The target is a RusA family crossover junction endodeoxyribonuclease from Clostridia.

Target sequence: MAKFKPSEPYKSGVRLITKWCFPRGKHQDGEYRTTKPDTDNLQKMLKDCMTALGFWSDDAFVASEICEKFWAEVSGIYIKVEML

Starting antibody Fv, with its heavy and light chains each numbered sequentially: VH: QVQLQQSDAELVKPGASVKISCKASGYTFTHFEIHWAKQKPEQGLEWIGYIWPKYGIIKYNEKFKGKATLTADKSSSTAYMQLNSLTSEDSAVYFCKRFASAHWGQGTTLTVSS VL: DIQMTQSPASLSVSVGETVTITCRASENIYNGLAWYQQKQGKSPQLLVYAASILLDGVPSRFSGSGSGTQYSLKINSLQSEDFGSYYCQHYYFDTYTFGGGTRLEIK

The predicted pose of the binder on its target:
Amino acid sequence: MAKFKPSEPYKSGVRLITKWCFPRGKHQDGEYRTTKPDTDNLQKMLKDCMTALGFWSDDAFVASEICEKFWAEVSGIYIKVEML
Amino acid sequence: QVQLQQSDAELVKPGASVKISCKASGYTFTHFEIHWAKQKPEQGLEWIGYIWPKYGIIKYNEKFKGKATLTADKSSSTAYMQLNSLTSEDSAVYFCKRFASAHWGQGTTLTVSS
Amino acid sequence: DIQMTQSPASLSVSVGETVTITCRASENIYNGLAWYQQKQGKSPQLLVYAASILLDGVPSRFSGSGSGTQYSLKINSLQSEDFGSYYCQHYYFDTYTFGGGTRLEIK
Repeated sequence: MAKFKPSEPYKSGVRLITKWCFPRGKHQDGEYRTTKPDTDNLQKMLKDCMTALGFWSDDAFVASEICEKFWAEVSGIYIKVEML
Repeated sequence: QVQLQQSDAELVKPGASVKISCKASGYTFTHFEIHWAKQKPEQGLEWIGYIWPKYGIIKYNEKFKGKATLTADKSSSTAYMQLNSLTSEDSAVYFCKRFASAHWGQGTTLTVSS
Repeated sequence: DIQMTQSPASLSVSVGETVTITCRASENIYNGLAWYQQKQGKSPQLLVYAASILLDGVPSRFSGSGSGTQYSLKINSLQSEDFGSYYCQHYYFDTYTFGGGTRLEIK
């Protein structure tokens, strides 16, 4: 996580894009996950971590968020930061 | 079951353009990016870029900016890659692949011949 | 950009032997690494993702390991159907880089 932070904190607004892909089990691959955990809890946890690691001085710089929660064949947390 | 069906092999002249298609089925097309990769004969794989149809978000490998253009048609569940100003260096097999999946298209062979 | 250095480039081994293929990333990639097998004329087939998670249906003789910048694919008790090319790929944090590949030939 820390390695992917910019050499200096972001100084303008950003879009935080995340995909939370959970092991699908019996669920259809690519189906939205509509059970806990809640997306707002996931995003808060992630943004707190990213702020502590120095991606930005305050998560108020995150002006735009895309958060998707899926059941998927290849699970993981996929993160992108775009400068606005 | 997730499937990615690519368009047929192409034989084209230098300087031309080609548009390769990747038709997706077995999942909701707009949910995930479609990635593209290049493989020259008997060589390794190079990542080209992706398009995420729901948001129109596109990313290119810098090497392919200006060479490749990625688009998607949500109504037909089809992703496209256009390759411009073709040279013999563009002769390769091109694959599409869905994000977060084991599934690849079967590949489309492009031959650029003078 | 993250560079992936895969070794060896080619390898000749006998059926029944154990093979290890390695990938080194230029920076820590936090286990965001996949291993693919590719038969001549075919699409790549996913074997391992997240460095160590074996895809369902892949034989248990395949295993992935590593962390940080160093990752390995191990094939125990090689079978004749295992020959082909192998690629690692970094795919985490919106970056995507393939290793140079390893051609595995059955002696």

Every structure and binding outcome here is a computed prediction, and none has been measured.

What happens with heavy W52Y/R98Y, in CDR-H2 and CDR-H3, plus light Y49G in the framework?

Prediction: The modelled interface deteriorates sharply, and the antibody cannot be placed reliably. In the starting design, heavy W52 lies against target I17, K19, I66 and E68, heavy R98 forms a salt bridge with target D29, and light Y49 covers target V74. Shrinking a ring, removing a charge and deleting a side chain could each contribute.

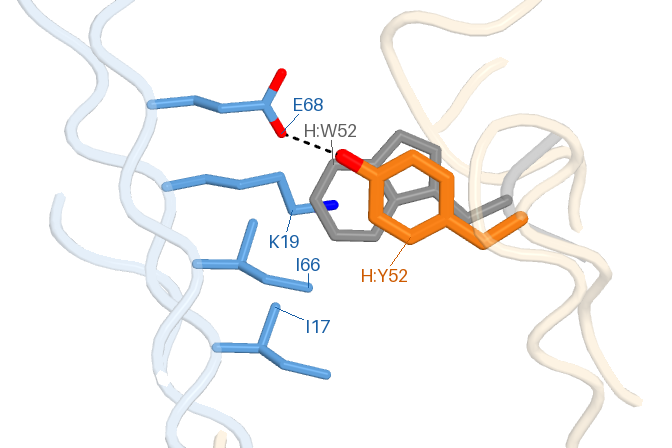
Heavy W52Y near target I17, K19, I66 and E68, with the old side chain gray, the new one orange and the target blue. The close-ups each come from a single predicted structure, whose polar contacts are dashed; the text goes by what most predictions agree on, which may be fewer bonds.

How does heavy F32V/W52Y/S101H, spanning all the heavy CDRs, fare?

Prediction: It comes out behind the starting design. Heavy V32 loses phenylalanine's contact with target G30 and F70, and heavy H101 loses serine's hydrogen bond to target E73. Heavy Y52 hydrogen-bonds to target E68 but no longer covers target I17 and I66, which probably suit the broader tryptophan ring.

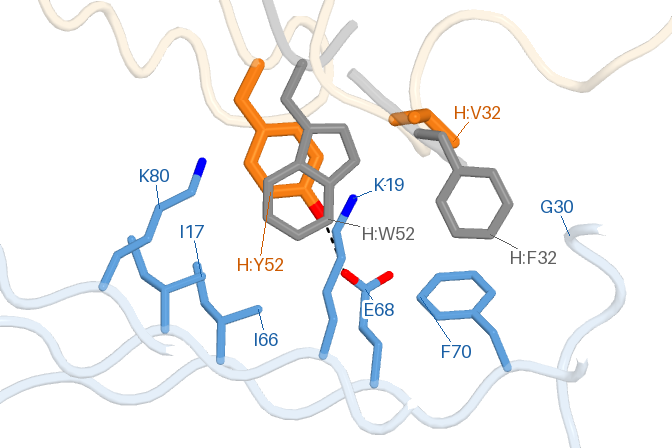
Heavy W52Y/F32V among target I17, K19, G30, I66, E68 and F70.

What about heavy Y55F in CDR-H2, with light F93I/D94W in CDR-L3?

Prediction: This design is predicted to bind worse. Without its hydroxyl, heavy F55 cannot hydrogen-bond to target E68. Light I93 keeps target F4 but loses M1 and I79. Light W94 spreads along the target strand from Y78 to V81, at the price of aspartate's salt bridge to K80.

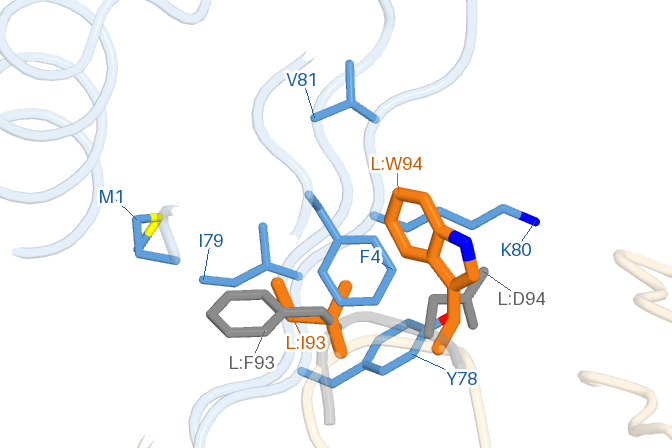
Light F93I/D94W beside target M1, F4 and Y78 to V81.

Where do heavy G26V, in CDR-H1, and light D94Q take us?

Prediction: The modelled interaction gets weaker. Heavy G26 only brushes target Q28, and valine finds no lasting contact. Light Q94 still lies against target K80 and hydrogen-bonds to the backbone of V81, but the salt bridge is gone. Together with the tryptophan result, this suggests that the negative charge matters.

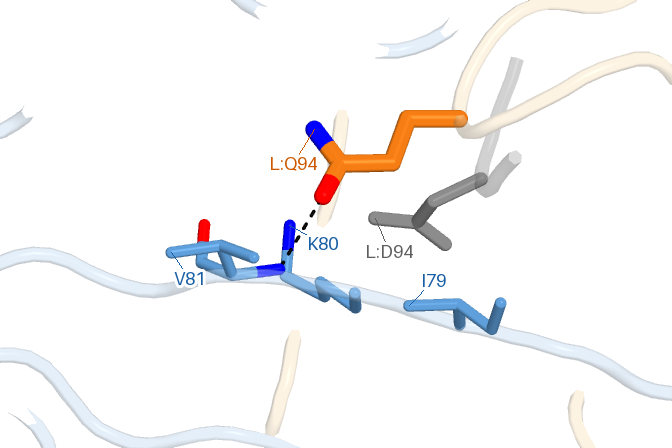
Light D94Q beside target I79, K80 and V81.

What do light E27W, in CDR-L1, and light F93M do?

Prediction: The modelled binding is about the same. Light E27 hardly reaches target K3, and tryptophan settles on nothing. Light M93 loses target M1 but keeps F4 and I79, so a flexible hydrophobic chain appears able to replace the ring.

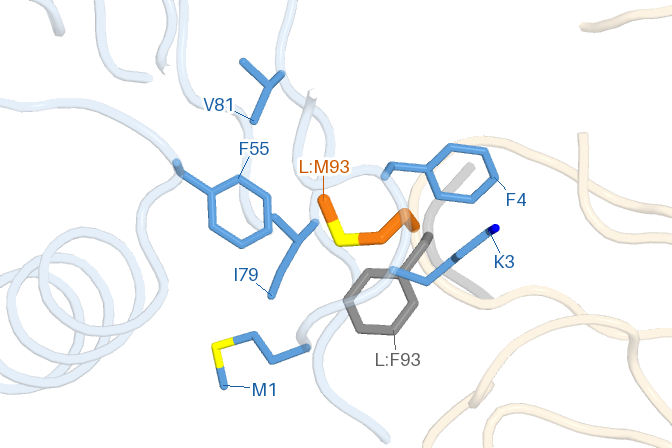
Light F93M near target M1, F4, F55 and I79.

Suppose we combine heavy Y27W/F99Y/S101W, in CDR-H1 and CDR-H3, with light L55G in CDR-L2?

Prediction: The design falls far behind in the prediction, with no dependable bound structure. Heavy Y27 only grazes target D29, but heavy F99 rests on target K19 and Y78, and both heavy S101 and light L55 meet target E73. Larger rings may crowd CDR-H3 while glycine removes support beside it.

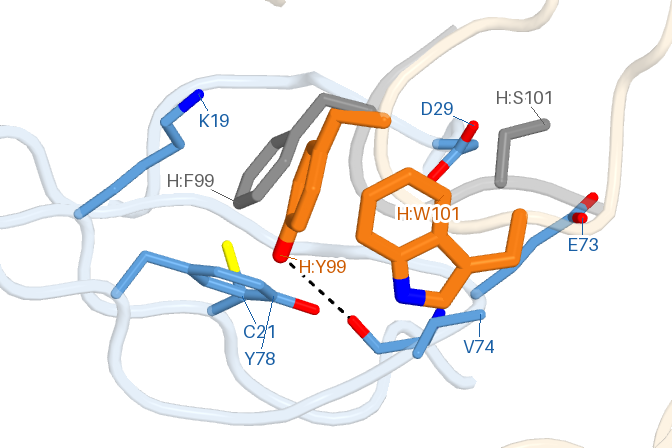
Heavy F99Y/S101W near target K19, E73, V74 and Y78.

What follows from heavy E33Q/F99M, in CDR-H1 and CDR-H3, with light Y49T/F93M?

Prediction: These changes are predicted to diminish binding greatly, again leaving the placement uncertain. Glutamine cannot make heavy E33's salt bridge to target K19, and the rings facing target Y78, V74 and I79 all go. Light F93M was tolerated earlier, so the other changes are likelier causes.

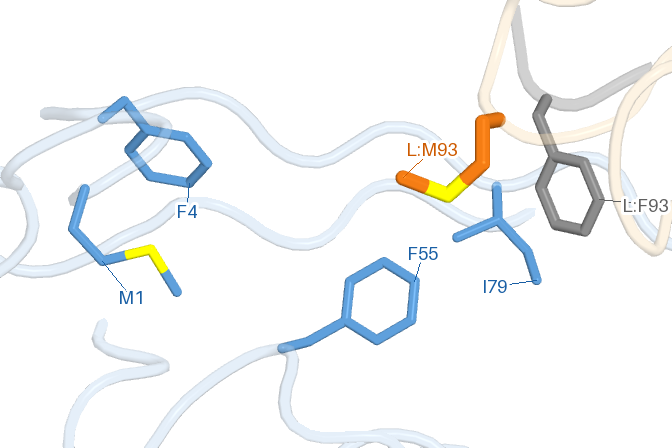
Light F93M near target M1, F4, F55 and I79.

And heavy E33R/Y50D/I57L, in CDR-H1 and CDR-H2?

Prediction: The modelled interaction gets much weaker, and no trustworthy complex emerges. Arginine would face target K19 with a like charge, a plausible source of repulsion. Aspartate replaces heavy Y50, which hydrogen-bonds to target K80, while heavy I57 had only glancing contacts to lose.

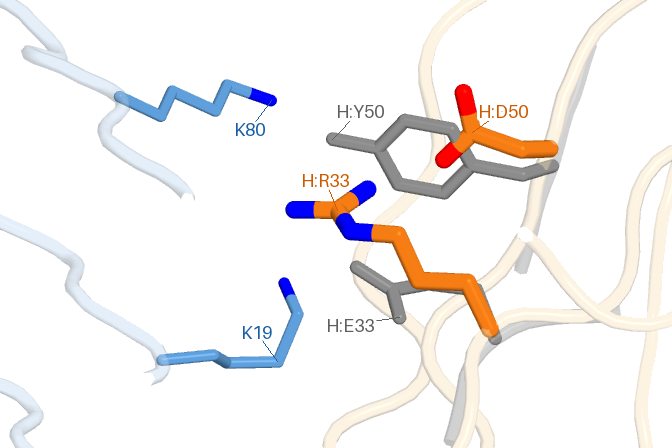
Heavy E33R/Y50D laid onto the earlier design's pose, beside target K19 and K80.

How does heavy F99L pair with light Y30R in CDR-L1?

Prediction: The pair comes out far ahead and becomes the best design so far. Heavy L99 keeps target Y78 but leaves K19. Light R30 keeps target M1, giving up tyrosine's contacts with K3 and F4. Nearby, heavy E33 gains a salt bridge to target K80, and heavy A100 reaches target Y78. Leucine may let its neighbours settle closer, though the changes are not tested separately.

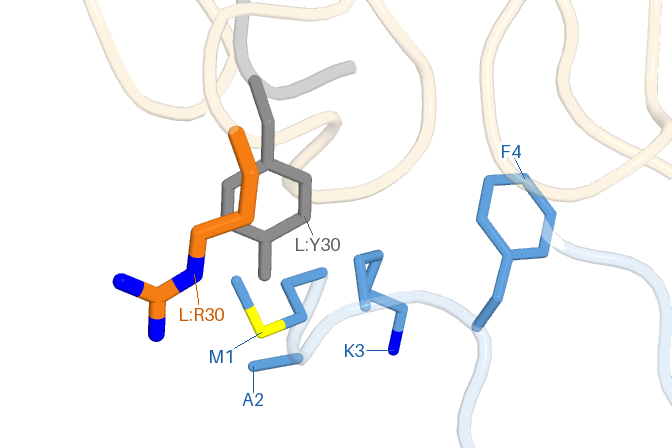
Light Y30R beside target M1, A2, K3 and F4.

Building on that design, what do heavy F32L/A102S, in CDR-H1 and CDR-H3, and light L55F bring?

Prediction: The design is predicted to bind much worse. Heavy L32 keeps target G30 and F70 but loses K19 and C21, and heavy E33's bridge to target K80 disappears. Heavy S102 trades a backbone hydrogen bond to target E73 for a side-chain one, while light F55 moves against E73. These shifts do not readily explain so large a drop.

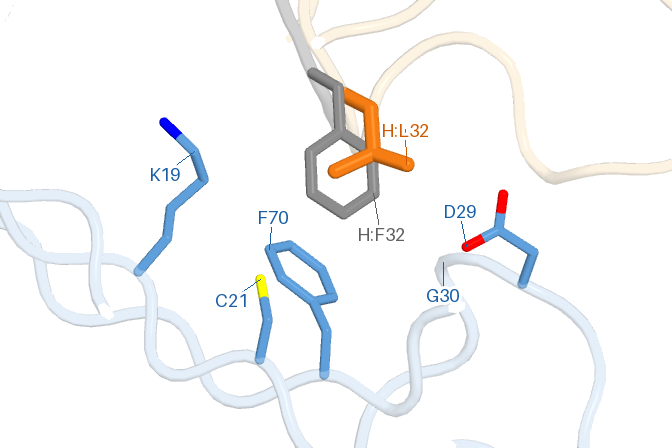
Heavy F32L among target K19, C21, G30 and F70.

What if we make heavy Y50W and light Y49M/Y91W, the last in CDR-L3?

Prediction: The modelled interface deteriorates relative to the best design so far. Heavy W50 lacks tyrosine's hydrogen bond to target K80, and light D94 loses its salt bridge there. Light M49 keeps target V74 but not S75, and light W91 shifts from target Y78 to V74. Weaker polar pairing with K80 may be part of the cost.

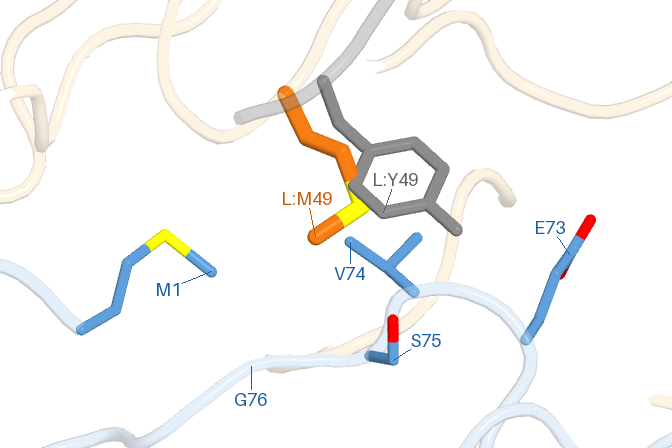
Light Y49M near target E73, V74 and S75.

What comes of heavy G56D in CDR-H2, with light R30Y/I53R in CDR-L1 and CDR-L2?

Prediction: The modelled interaction holds level. Heavy position 56 stays clear of the target, and light R53 only skims target P23 and S75. The restored light Y30 touches target M1 and F4 and hydrogen-bonds to the M1 backbone. Since reverting costs nothing evident, heavy F99L probably supplied most of the earlier gain. Light R30 stays.

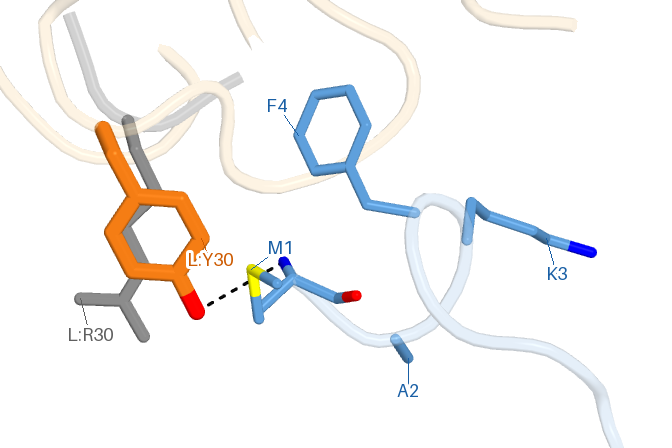
Light R30Y beside target M1, A2, K3 and F4.

How about light I53R/L55F, both in CDR-L2?

Prediction: Predicted binding is essentially unchanged, and neither change is kept. Light R53 scarcely reaches target S75. Light F55 rests on target E73 more fully than leucine, and heavy S101 hydrogen-bonds to E73, but light Y49 loses target S75. Phenylalanine alone therefore seems unlikely to explain the earlier large drop.

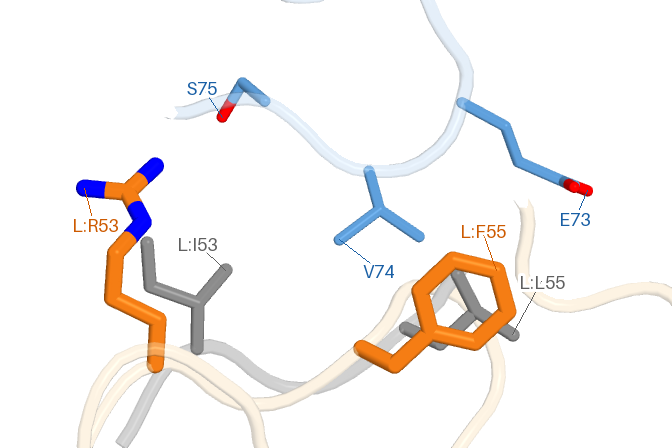
Light L55F/I53R near target E73, V74 and S75.

What is the effect of heavy E33D/A102S with light F93M?

Prediction: The design draws level with the best design so far, without replacing it. The shorter heavy D33 still pairs with target K19 but no longer with K80. Heavy S102 hydrogen-bonds to target E73 through both backbone and hydroxyl. Light M93 exchanges target M1 for target F55, keeping F4 and I79. Gains and losses may cancel.

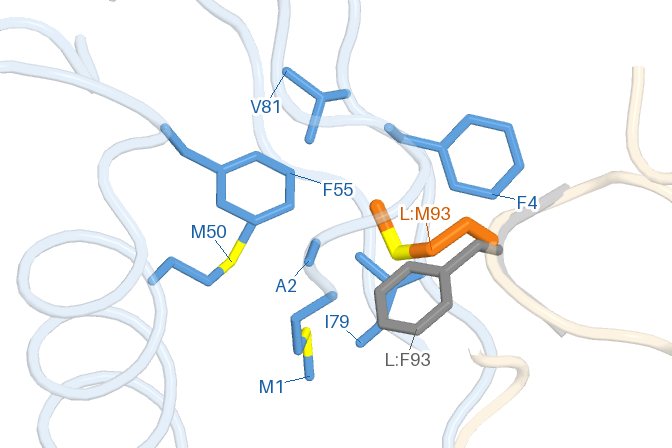
Light F93M near target M1, F4, F55 and I79.

And if heavy F32L/P53A, in CDR-H1 and CDR-H2, accompany heavy A102S and light F93M?

Prediction: The modelled interface improves, and these changes are all carried forward. Heavy S102 and light M93 behave as in the previous design, and heavy W52 and Y55 again engage target E68. Heavy L32 retains only target F70, and heavy position 53 has no stable contact before or after. Replacing proline might relax CDR-H2, but the contacts do not explain the gain. Heavy F32L/A102S also appeared in a much weaker design, so context seems to matter.

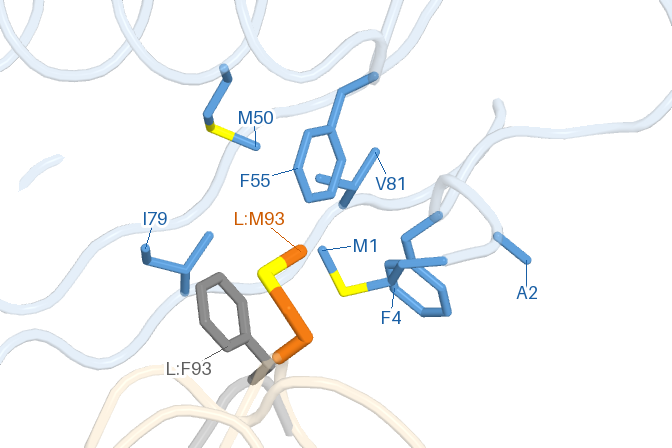
Light F93M among target F4, M50, F55, I79 and V81.

From there, what do heavy H31Y, in CDR-H1, and light Y49T do?

Prediction: They come out behind in the prediction. Heavy Y31 still lies on target Y32 and F70 but loses histidine's hydrogen bond to the backbone of target G30. Light T49 still touches target V74, with a smaller side chain. Either the lost bond or the lost ring could be responsible.

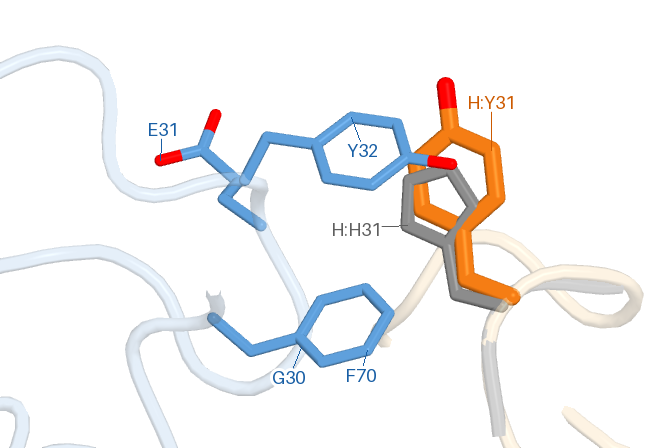
Heavy H31Y beside target G30, Y32 and F70.

What happens with heavy E33D and light G32S/L55F, in CDR-L1 and CDR-L2?

Prediction: The combination is predicted to boost binding and is kept. Heavy D33 preserves the salt bridge to target K19, and light position 32 remains out of steady contact. Light F55 lies against target E73 and V74, which leucine only grazed. Heavy S101 and H103 gain hydrogen bonds to E73, and light L46 reaches V74. A snugger fit around this target loop may explain the gain, though light L55F did not bring one in other combinations.

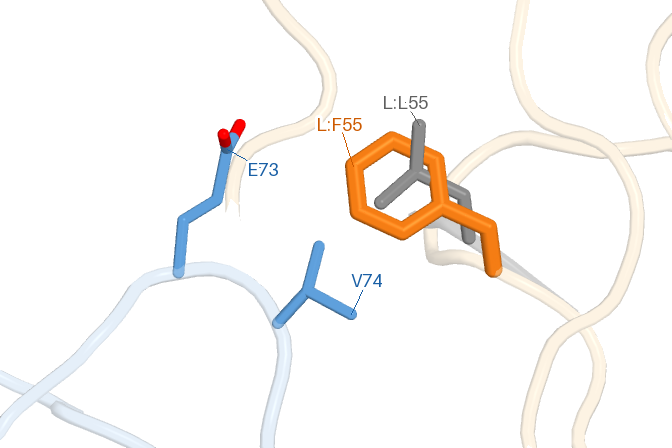
Light L55F beside target E73 and V74.

This last design is the overall best and is predicted to bind far better than the start. It carries heavy F32L/E33D/P53A/F99L/A102S and light Y30R/G32S/L55F/F93M.

Final sequence: VH: QVQLQQSDAELVKPGASVKISCKASGYTFTHLDIHWAKQKPEQGLEWIGYIWAKYGIIKYNEKFKGKATLTADKSSSTAYMQLNSLTSEDSAVYFCKRLASSHWGQGTTLTVSS VL: DIQMTQSPASLSVSVGETVTITCRASENIRNSLAWYQQKQGKSPQLLVYAASILFDGVPSRFSGSGSGTQYSLKINSLQSEDFGSYYCQHYYMDTYTFGGGTRLEIK

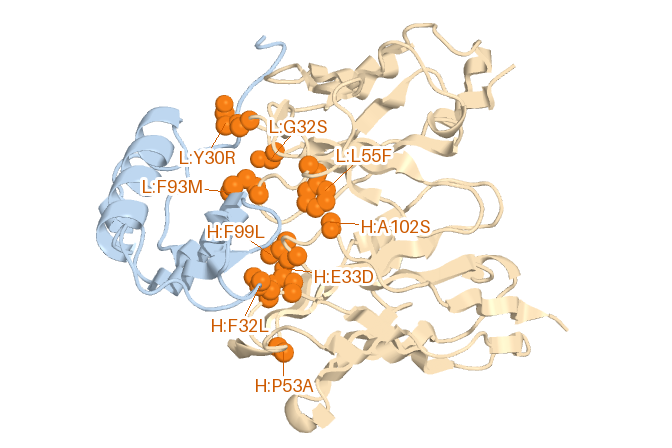
The final complex, with the target pale blue, the binder pale orange and side chains that differ from the start as orange spheres.

So what does this target want? The predictions favor complementary charges: an acid at heavy 33 for target K19, aspartate at light 94 for target K80, and arginine at heavy 98 for target D29. They favor heavy W52 and Y55 over the target's I66 and E68, and heavy H31 against its G30, Y32 and F70. Target Y78 appears to suit leucine at heavy 99 and tyrosine at light 91, while the hydrophobic patch around target I79 accepts methionine or phenylalanine at light 93. For the target's E73 and V74 loop, the best design offers small hydrogen-bond donors at heavy 101 and 102, backed by rings at light 49 and 55.

The predictions argue against neutralizing or reversing those charges, shrinking heavy W52, replacing light Y49 or adding bulk to CDR-H3. Since these changes all came in combination, each preference remains an inference.